# Substitutions in an antibody Fv modelled against a Lacal_2735 family protein

The starting design was an antibody Fv placed across the helices and connecting loop of its target, a bacterial Lacal_2735 family protein. Every structure and outcome was computed, and none was measured.

Target sequence: MFGWLRRNPKKKLELQYAQKLEAARDAQRNGDIQSFATLTSEAEEILKELDRLAEAAQDDCGQA

Starting design: VH: QITLKESGPTLVKPTQTLTLTCSFSGFSLSDRGVTVGWIRQPPGKALEWLALIGSNDGKIHTTSLKTRLTISKDTSKNQVVLTMTNMDPVDTATYYCARITVSYPSLFYYVDIWGQGTTVTVSS VL: ELVLTQPPSVSAAPGQKVTISCSGSSSMWRRTAVSWYQQLPGTAPKLLIYDNNKRPSGIPDRFSGSKSGTSATLGITGLQTGDEADYYCGTGEFSSEGLVFGGGTELTVL

In silico complex, binder last:
């Protein structure tokens, strides 16, 4: 379990992000503003994690 | 033709409750992805979003005014109502009803159609 | 809390090009979509641009939008005296915060 962040975690999060946005779109189209707010908040958390992974990859590369 | 029209009092005394009605035509709140909301603009100042409501009675209010705002709808009449309690002179503004939607796939809100606005003055 | 910052005023001569900037105060601004509104004197605002760069029907192509990183830009070419107005950027956040608008930019056509 501790090594899972080192194996294509960016691609997995990008897929989860796209799935959250698809669900959020459906909720918004149906007038379900509460689910829309929840799903978009969860999507925002995925974006923050993608930013952390990008930052971590930069640090690993830039140890010079 | 899509229109939204605001109605209600133009003069309100401090501490009173403001009730504004938006009557719209050319679309329904039950149309896919549609919300209706309220935006105000104090004289010579910037736009401030207040609240929106969707067809499934979902609502969002601006955080700073949440305790003072109520938004409701009557879908059969194509009407949305905003109530704002404890009015103060700083609440003097033009109040706009608006059709609010999201772009796809980004899902960020924007205003696609504005009402003409109604000016509300809060004065003793 | 996201704050959108615009220059308070810009000016240019008829026929010239002008740009109006909009910048956001949070890291999430980088991923948001911006909309632009024109408010002619004494009138309600009107949508000019949505989703960063898309024009609704009836908006001429001399109005353009772009967004790159932390900055969004409204461009107006072929300036006309009828373009004198206040211009607002806006966005809606993912969460329950709703819509946020910039402070507005007054365009003067000299």
């Amino acid at each position: 379990m501790f090594g899972w962040l080192r194996r294509n975690p960016k691609k997995k999060l990008e897929l989860q992000y796209a799935q959250k946005l698809e669900a959020a779109r459906d909720a918004q189209r149906n007038g379900d503003i509460q689910s829309f707010a929840t799903l978009t908040s969860e999507a925002e958390e995925i974006l923050k994690e993608l930013d952390r992974l990008a930052e971590a990859a930069q640090d690993d590369c830039g140890q010079a | 033709q899509i229109t939204l029209k605001e109605s209600g009092p133009t003069l309100v005394k401090p501490t009173q409750t403001l009730t504004l009605t938006c009557s719209f035509s050319g679309f329904s709140l039950s149309d896919r992805g549609v919300t209706v909301g309220w935006i105000r603009q104090p004289p010579g100042k910037a736009l401030e979003w207040l609240a929106l409501i969707g067809s499934n009675d979902g609502k969002i209010h601006t955080t700073s005014l949440k305790t003072r705002l109520t938004i409701s709808k009557d879908t059969s009449k194509n009407q949305v109502v905003l109530t704002m309690t404890n009015m103060d002179p700083v609440d003097t503004a033009t109040y706009y009803c608006a059709r609010i939607t999201v772009s796809y796939p980004s899902l960020f809100y924007y205003v696609d159609i504005w009402g003409q606005g109604t000016t509300v003055t809060v004065s003793s | 809390e996201l704050v959108l910052t615009q220059p308070p005023s810009v000016s240019a001569a008829p026929g010239q090009k002008v740009t109006i900037s909009c910048s956001g105060s949070s890291s999430m601004w980088r991923r948001t979509a911006v909309s632009w509104y024109q408010q002619l004197p004494g009138t309600a605002p009107k949508l000019l641009i949505y989703d960063n760069n898309k024009r609704p029907s009836g908006i001429p192509d001399r109005f353009s939008g772009s967004k790159s990183g932390t900055s969004a830009t409204l461009g107006i070419t072929g300036l006309q005296t009828g373009d004198e107005a206040d211009y607002y950027c806006g966005t809606g956040e993912f969460s329950s915060e709703g819509l946020v608008f910039g402070g507005g930019t007054e365009l003067t056509v000299l």

Heavy and light chain residues carry the prefixes H: and L:, while target residues carry none. Numbering is sequential along each chain.

The heavy chain covered the loop and its flanks. H:L107 lay against L21, A24, R25 and F36, with H:V102 and H:Y109 also meeting F36. H:G33 and H:Y104 engaged Q28 and R29, and H:I60 rested on I33. The light chain followed the next helical stretch, from L:F94 at T40, through L:M28 and L:R31 at L47, to a salt bridge between L:R30 and D51.

## 1. H:Y104D

H:Y104D was predicted to outperform the starting design. The tyrosine had lain against R25 and R29 and hydrogen-bonded to Q28, whereas the aspartate formed a salt bridge with R25. A negative charge apparently suited this basic patch better, and the substitution was carried forward.

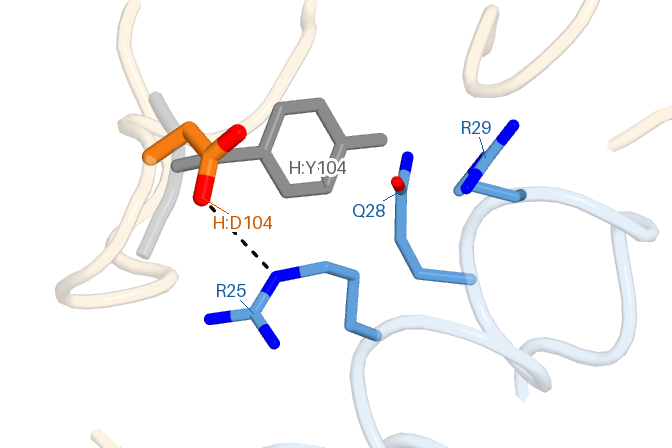
H:Y104D beside target R25, Q28 and R29, with the old side chain gray, the new one orange and target residues blue. Here and below, any dashes link polar atoms that lie close in one sampled model; only those that persist from model to model count as bonds in the text.

## 2. H:G58M

Modelling placed H:G58M far below the best design so far. The glycine had only grazed I33, and the variant could not be reliably positioned on the target. The loop may have needed glycine's small size or backbone freedom.

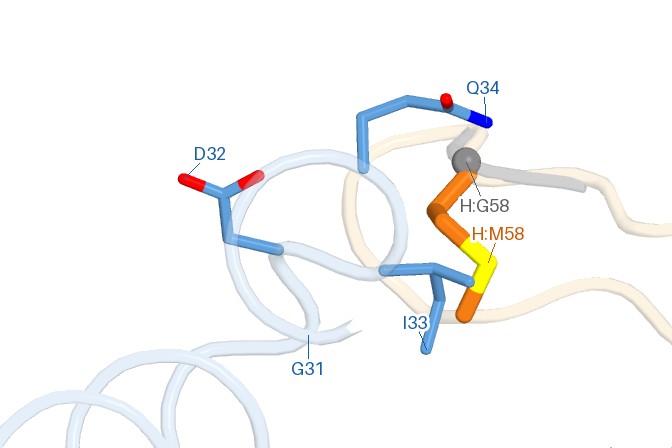
H:G58M laid onto the earlier pose, near target G31, D32, I33 and Q34.

## 3. H:G33A + H:T35I

H:G33A + H:T35I gave a much poorer predicted binder. The backbone of H:G33 had hydrogen-bonded to Q28 and R29, while H:T35 had scarcely reached I33. No dependable complex emerged. Crowding at this close approach was plausible, but neither substitution could be blamed individually.

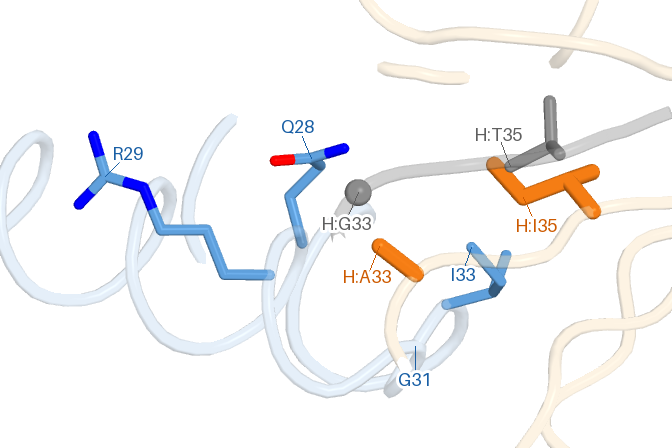
H:G33A + H:T35I with target Q28, R29, G31 and I33.

## 4. H:Y109H

Introducing H:Y109H loosened predicted binding. Histidine still lay against F36, although L:M28 lost its contact with K48 elsewhere. The smaller, more polar ring was probably a poorer partner for the target's phenylalanine.

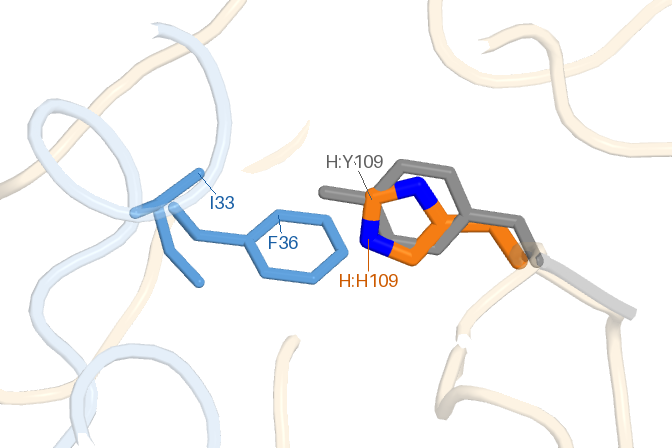
H:Y109H beside target I33 and F36.

## 5. H:P105W

The computed effect of H:P105W was unfavorable. The proline's backbone had hydrogen-bonded to R25, whereas tryptophan merely brushed R29. H:S103 and H:D104 gained backbone hydrogen bonds to R29, and H:Y109 reached Q28. However, the H:D104 salt bridge to R25 disappeared, H:V102 left F36 and L:M28 left K48. Proline's rigidity may have held the loop in a more useful shape.

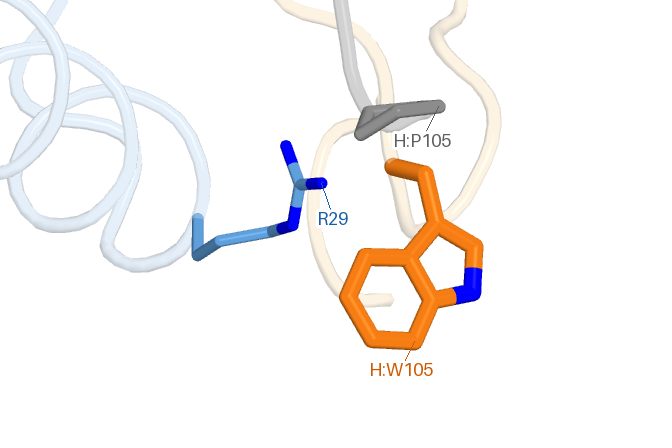
H:P105W near target R29, with the old binder laid onto the new pose.

## 6. H:L107Y + L:R31I

Predicted binding strength for H:L107Y + L:R31I was far lower than for the best design so far. The leucine had nestled among L21, A24, R25 and F36, and the arginine had touched L47 and paired with D51. With no trustworthy placement for the variant, crowding by tyrosine and loss of the charge pair both remained possible causes.

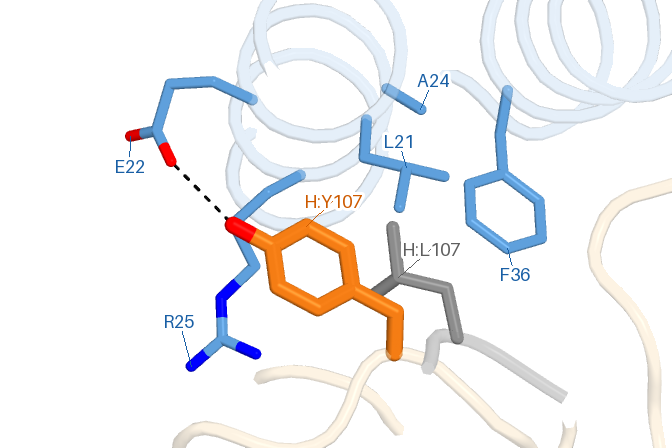
H:L107Y among target L21, E22, A24, R25 and F36.

## 7. L:F94H

With L:F94H, the variant was expected to outperform the best design so far. Phenylalanine had contacted T40 and E44, and histidine retained only T40. The contacts did not explain the gain, though a polar ring may have suited these polar neighbours. The substitution was kept.

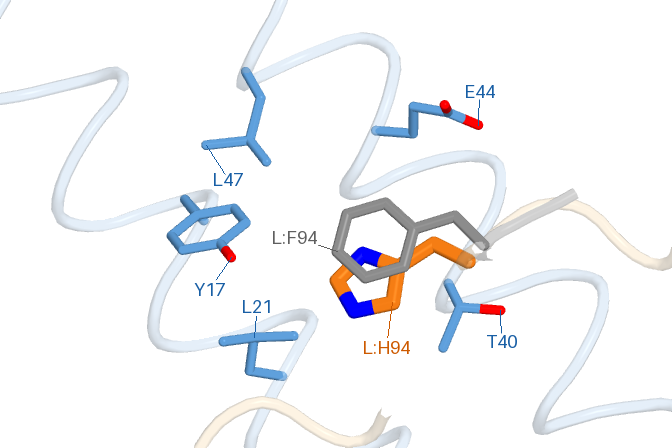
L:F94H with target Y17, L21, T40, E44 and L47.

## 8. H:L107F

The calculation put H:L107F far below the best design so far. Phenylalanine kept leucine's contacts with L21, A24, R25 and F36 and added T40. Touching more of the target therefore did not ensure a better fit, and the broad, flat ring presumably matched this site less well than a branched chain.

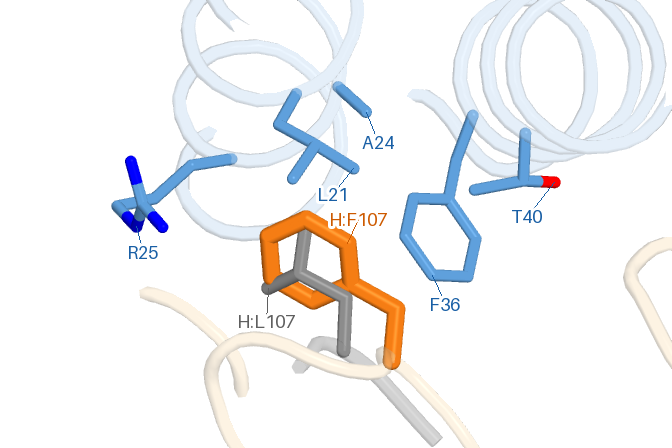
H:L107F among target L21, A24, R25, F36 and T40.

## 9. H:G33E

H:G33E produced a poorer binder in the prediction. Glutamate kept the backbone hydrogen bond to Q28, but the main-chain bond with R29 gave way to simple packing. A new contact between H:R32 and N30 did not compensate. Adding a side chain probably disturbed the close meeting of the backbones.

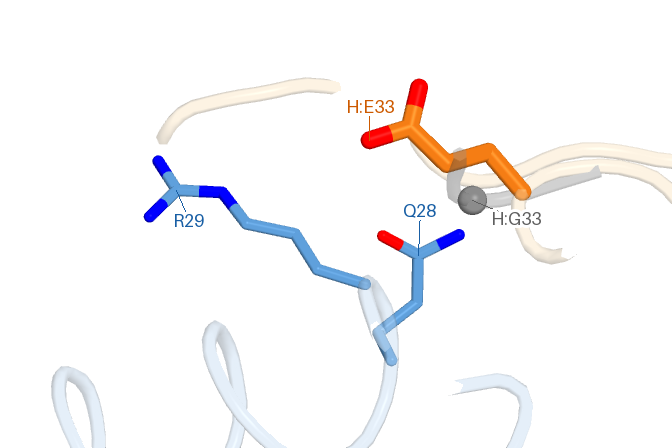
H:G33E beside target Q28 and R29.

## 10. H:T35W + L:H94F

Together, H:T35W + L:H94F greatly weakened modelled binding. The threonine had sat at the edge of I33 and the histidine against T40, but the variant's position was uncertain. L:H94F undid the favorable change of trial 7. Because earlier designs had tolerated that phenylalanine, the bulky tryptophan was a reasonable suspect, though it was not tested alone.

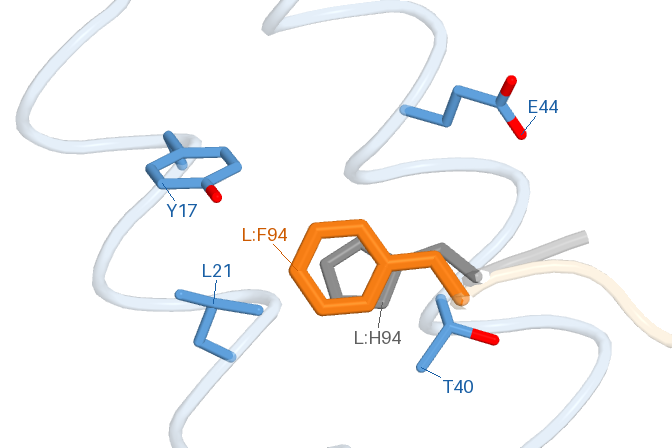
L:H94F with target Y17, L21, T40 and E44.

## 11. H:V102L

H:V102L had an unfavorable effect on predicted binding. Leucine met Q28 and F36 as valine had, but H:L107 lost A24 and L:M28 lost K48. The longer side chain may have nudged the rest of the interface out of place.

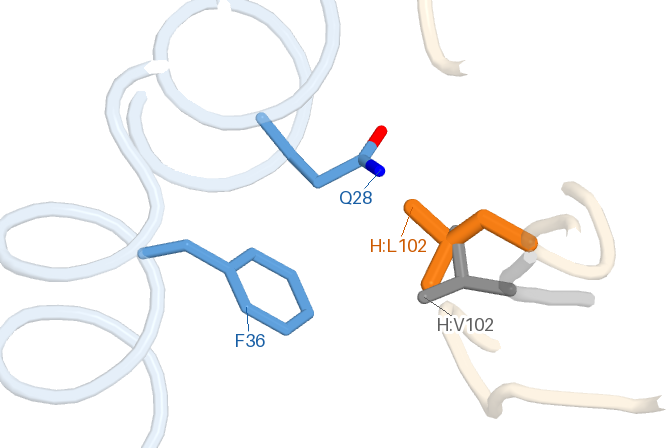
H:V102L beside target Q28 and F36.

## 12. L:R31Y + L:E97G

Computed binding strength for L:R31Y + L:E97G was far higher than for the best design so far. Tyrosine kept the L47 contact and replaced arginine's salt bridge to D51 with packing and a hydrogen bond. L:E97 had made no consistent contact, and glycine there just reached A37. In the heavy chain, H:S55 gained hydrogen bonds to the backbone of N30 and G31, as did H:N56 to that of G31. The Fv seemed to have settled more closely, although neither substitution could be credited separately. Both were carried forward.

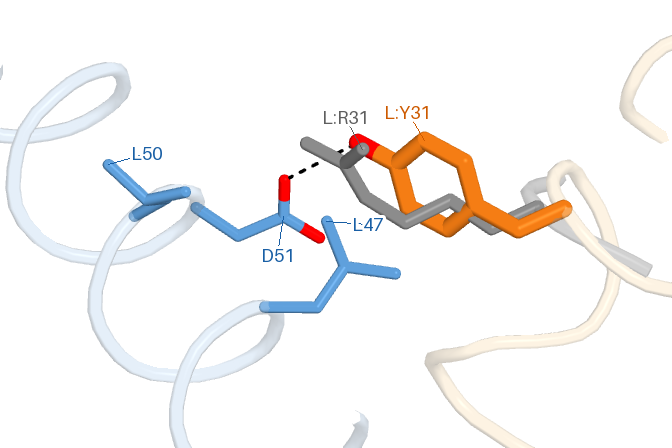
L:R31Y beside target L47, L50 and D51.

## 13. H:R32Y + H:I60L

Against H:R32Y + H:I60L, the best design so far remained the better predicted binder. Tyrosine stayed against R29 while removing a nearby positive charge, and leucine still covered I33. Yet the main-chain bonds from H:G33 to R29 and H:S55 to G31 were lost, along with H:N56 packing against D32. These losses may have outweighed any relief of repulsion, with each substitution's share unresolved.

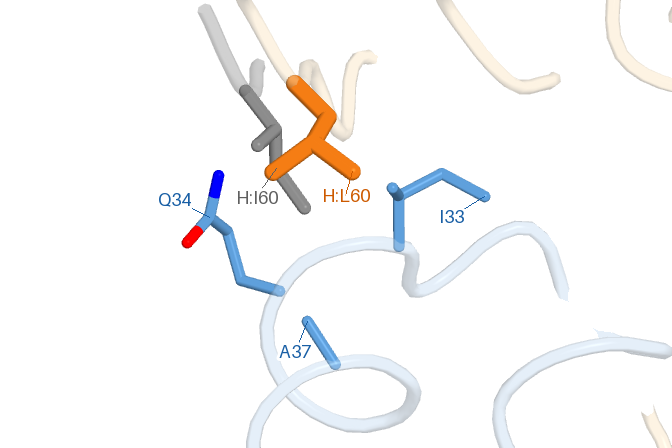
H:I60L near target I33, Q34 and A37.

## 14. L:M28A

Modelling ranked L:M28A far below the best design so far. Methionine had stretched across E44, L47 and K48, whereas alanine hardly reached E44. H:D104 also lost a salt bridge with R29. The long, nonpolar side chain appeared to anchor the light chain on this helix.

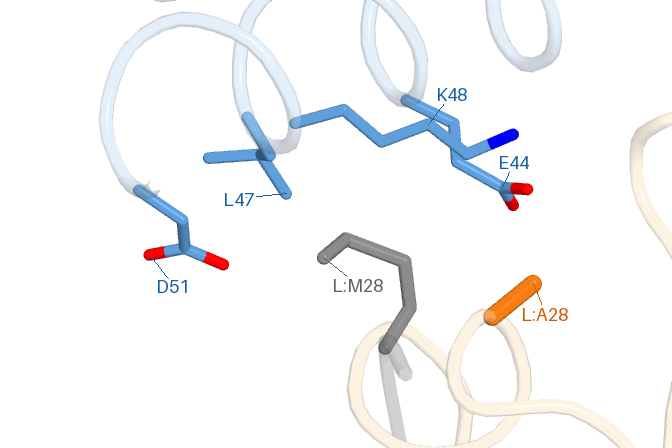
L:M28A with target E44, L47, K48 and D51.

## 15. H:L52T + L:R30F

H:L52T + L:R30F was expected to bind much more poorly. Threonine made fuller contact with I33 than leucine had, but phenylalanine gave up the D51 salt bridge and found no lasting partner. H:S55 also lost its hydrogen bonds to N30 and G31. The missing polar interactions offered a likely explanation, though the substitutions were not separated.

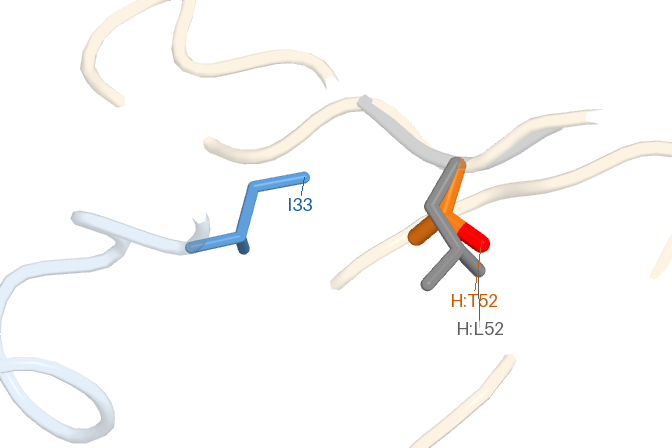
H:L52T beside target I33.

## 16. H:T35E + L:S27M

Introducing H:T35E + L:S27M sharply loosened predicted binding. The original residues had only skimmed I33 and K48, respectively, and the variant yielded no credible complex. A charge beside nonpolar I33 might have been costly, but an effect of the methionine could not be excluded.

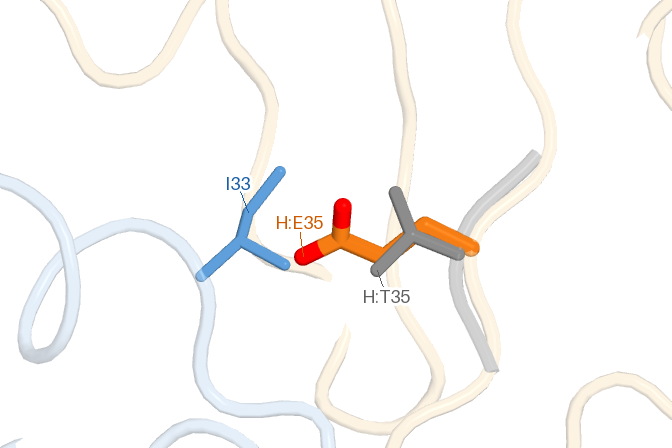
H:T35E laid onto the earlier pose, near target I33.

## 17. H:Y109S

The modelled effect of H:Y109S was unfavorable. Tyrosine had rested against F36, which serine could scarcely reach. Together with the histidine result, this suggested that a large aromatic surface mattered here.

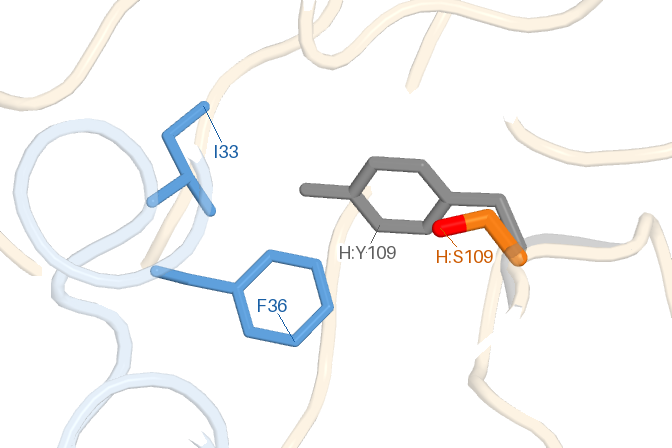
H:Y109S beside target I33 and F36.

## The final design and the target's preferences

The best design overall came from trial 12 and carried H:Y104D + L:R31Y + L:F94H + L:E97G. It ranked far above the start, with a confidently predicted interface.

Final design: VH: QITLKESGPTLVKPTQTLTLTCSFSGFSLSDRGVTVGWIRQPPGKALEWLALIGSNDGKIHTTSLKTRLTISKDTSKNQVVLTMTNMDPVDTATYYCARITVSDPSLFYYVDIWGQGTTVTVSS VL: ELVLTQPPSVSAAPGQKVTISCSGSSSMWRYTAVSWYQQLPGTAPKLLIYDNNKRPSGIPDRFSGSKSGTSATLGITGLQTGDEADYYCGTGEHSSGGLVFGGGTELTVL

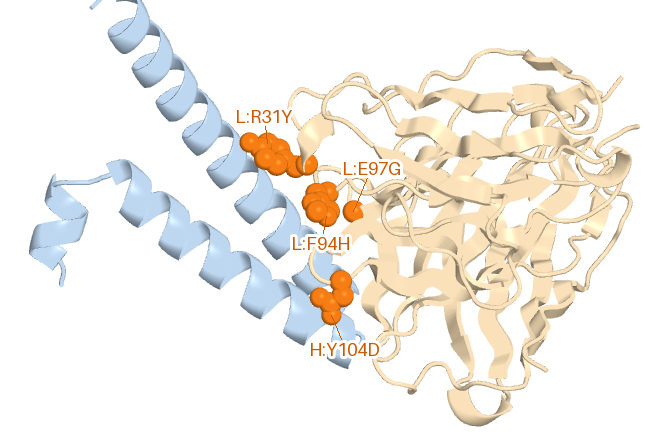
The final complex, with the target pale blue, the binder pale orange and side chains that differ from the start as orange spheres.

On the heavy chain, the predictions favored closely fitted nonpolar side chains around F36: leucine at H:107, valine at H:102 and a large aromatic ring at H:109. They preferred an acidic residue at H:104, facing R25 and R29, with proline beside it. From Q28 to G31, they favored hydrogen bonds involving the backbone, made through H:G33, H:S55 and H:N56.

On the light chain, they favored a long hydrophobic side chain at L:28 and histidine over phenylalanine at L:94. The best arrangement at D51 had arginine at L:30 and tyrosine at L:31, accompanied by glycine at L:97, although these positions were only varied in paired substitutions.

The predictions argued against replacing the glycines at H:33 and H:58, enlarging H:102, H:105 or H:107, and shrinking H:109 or L:28. Every pair that put a larger residue at H:35 also fared much worse, making threonine the cautious choice there.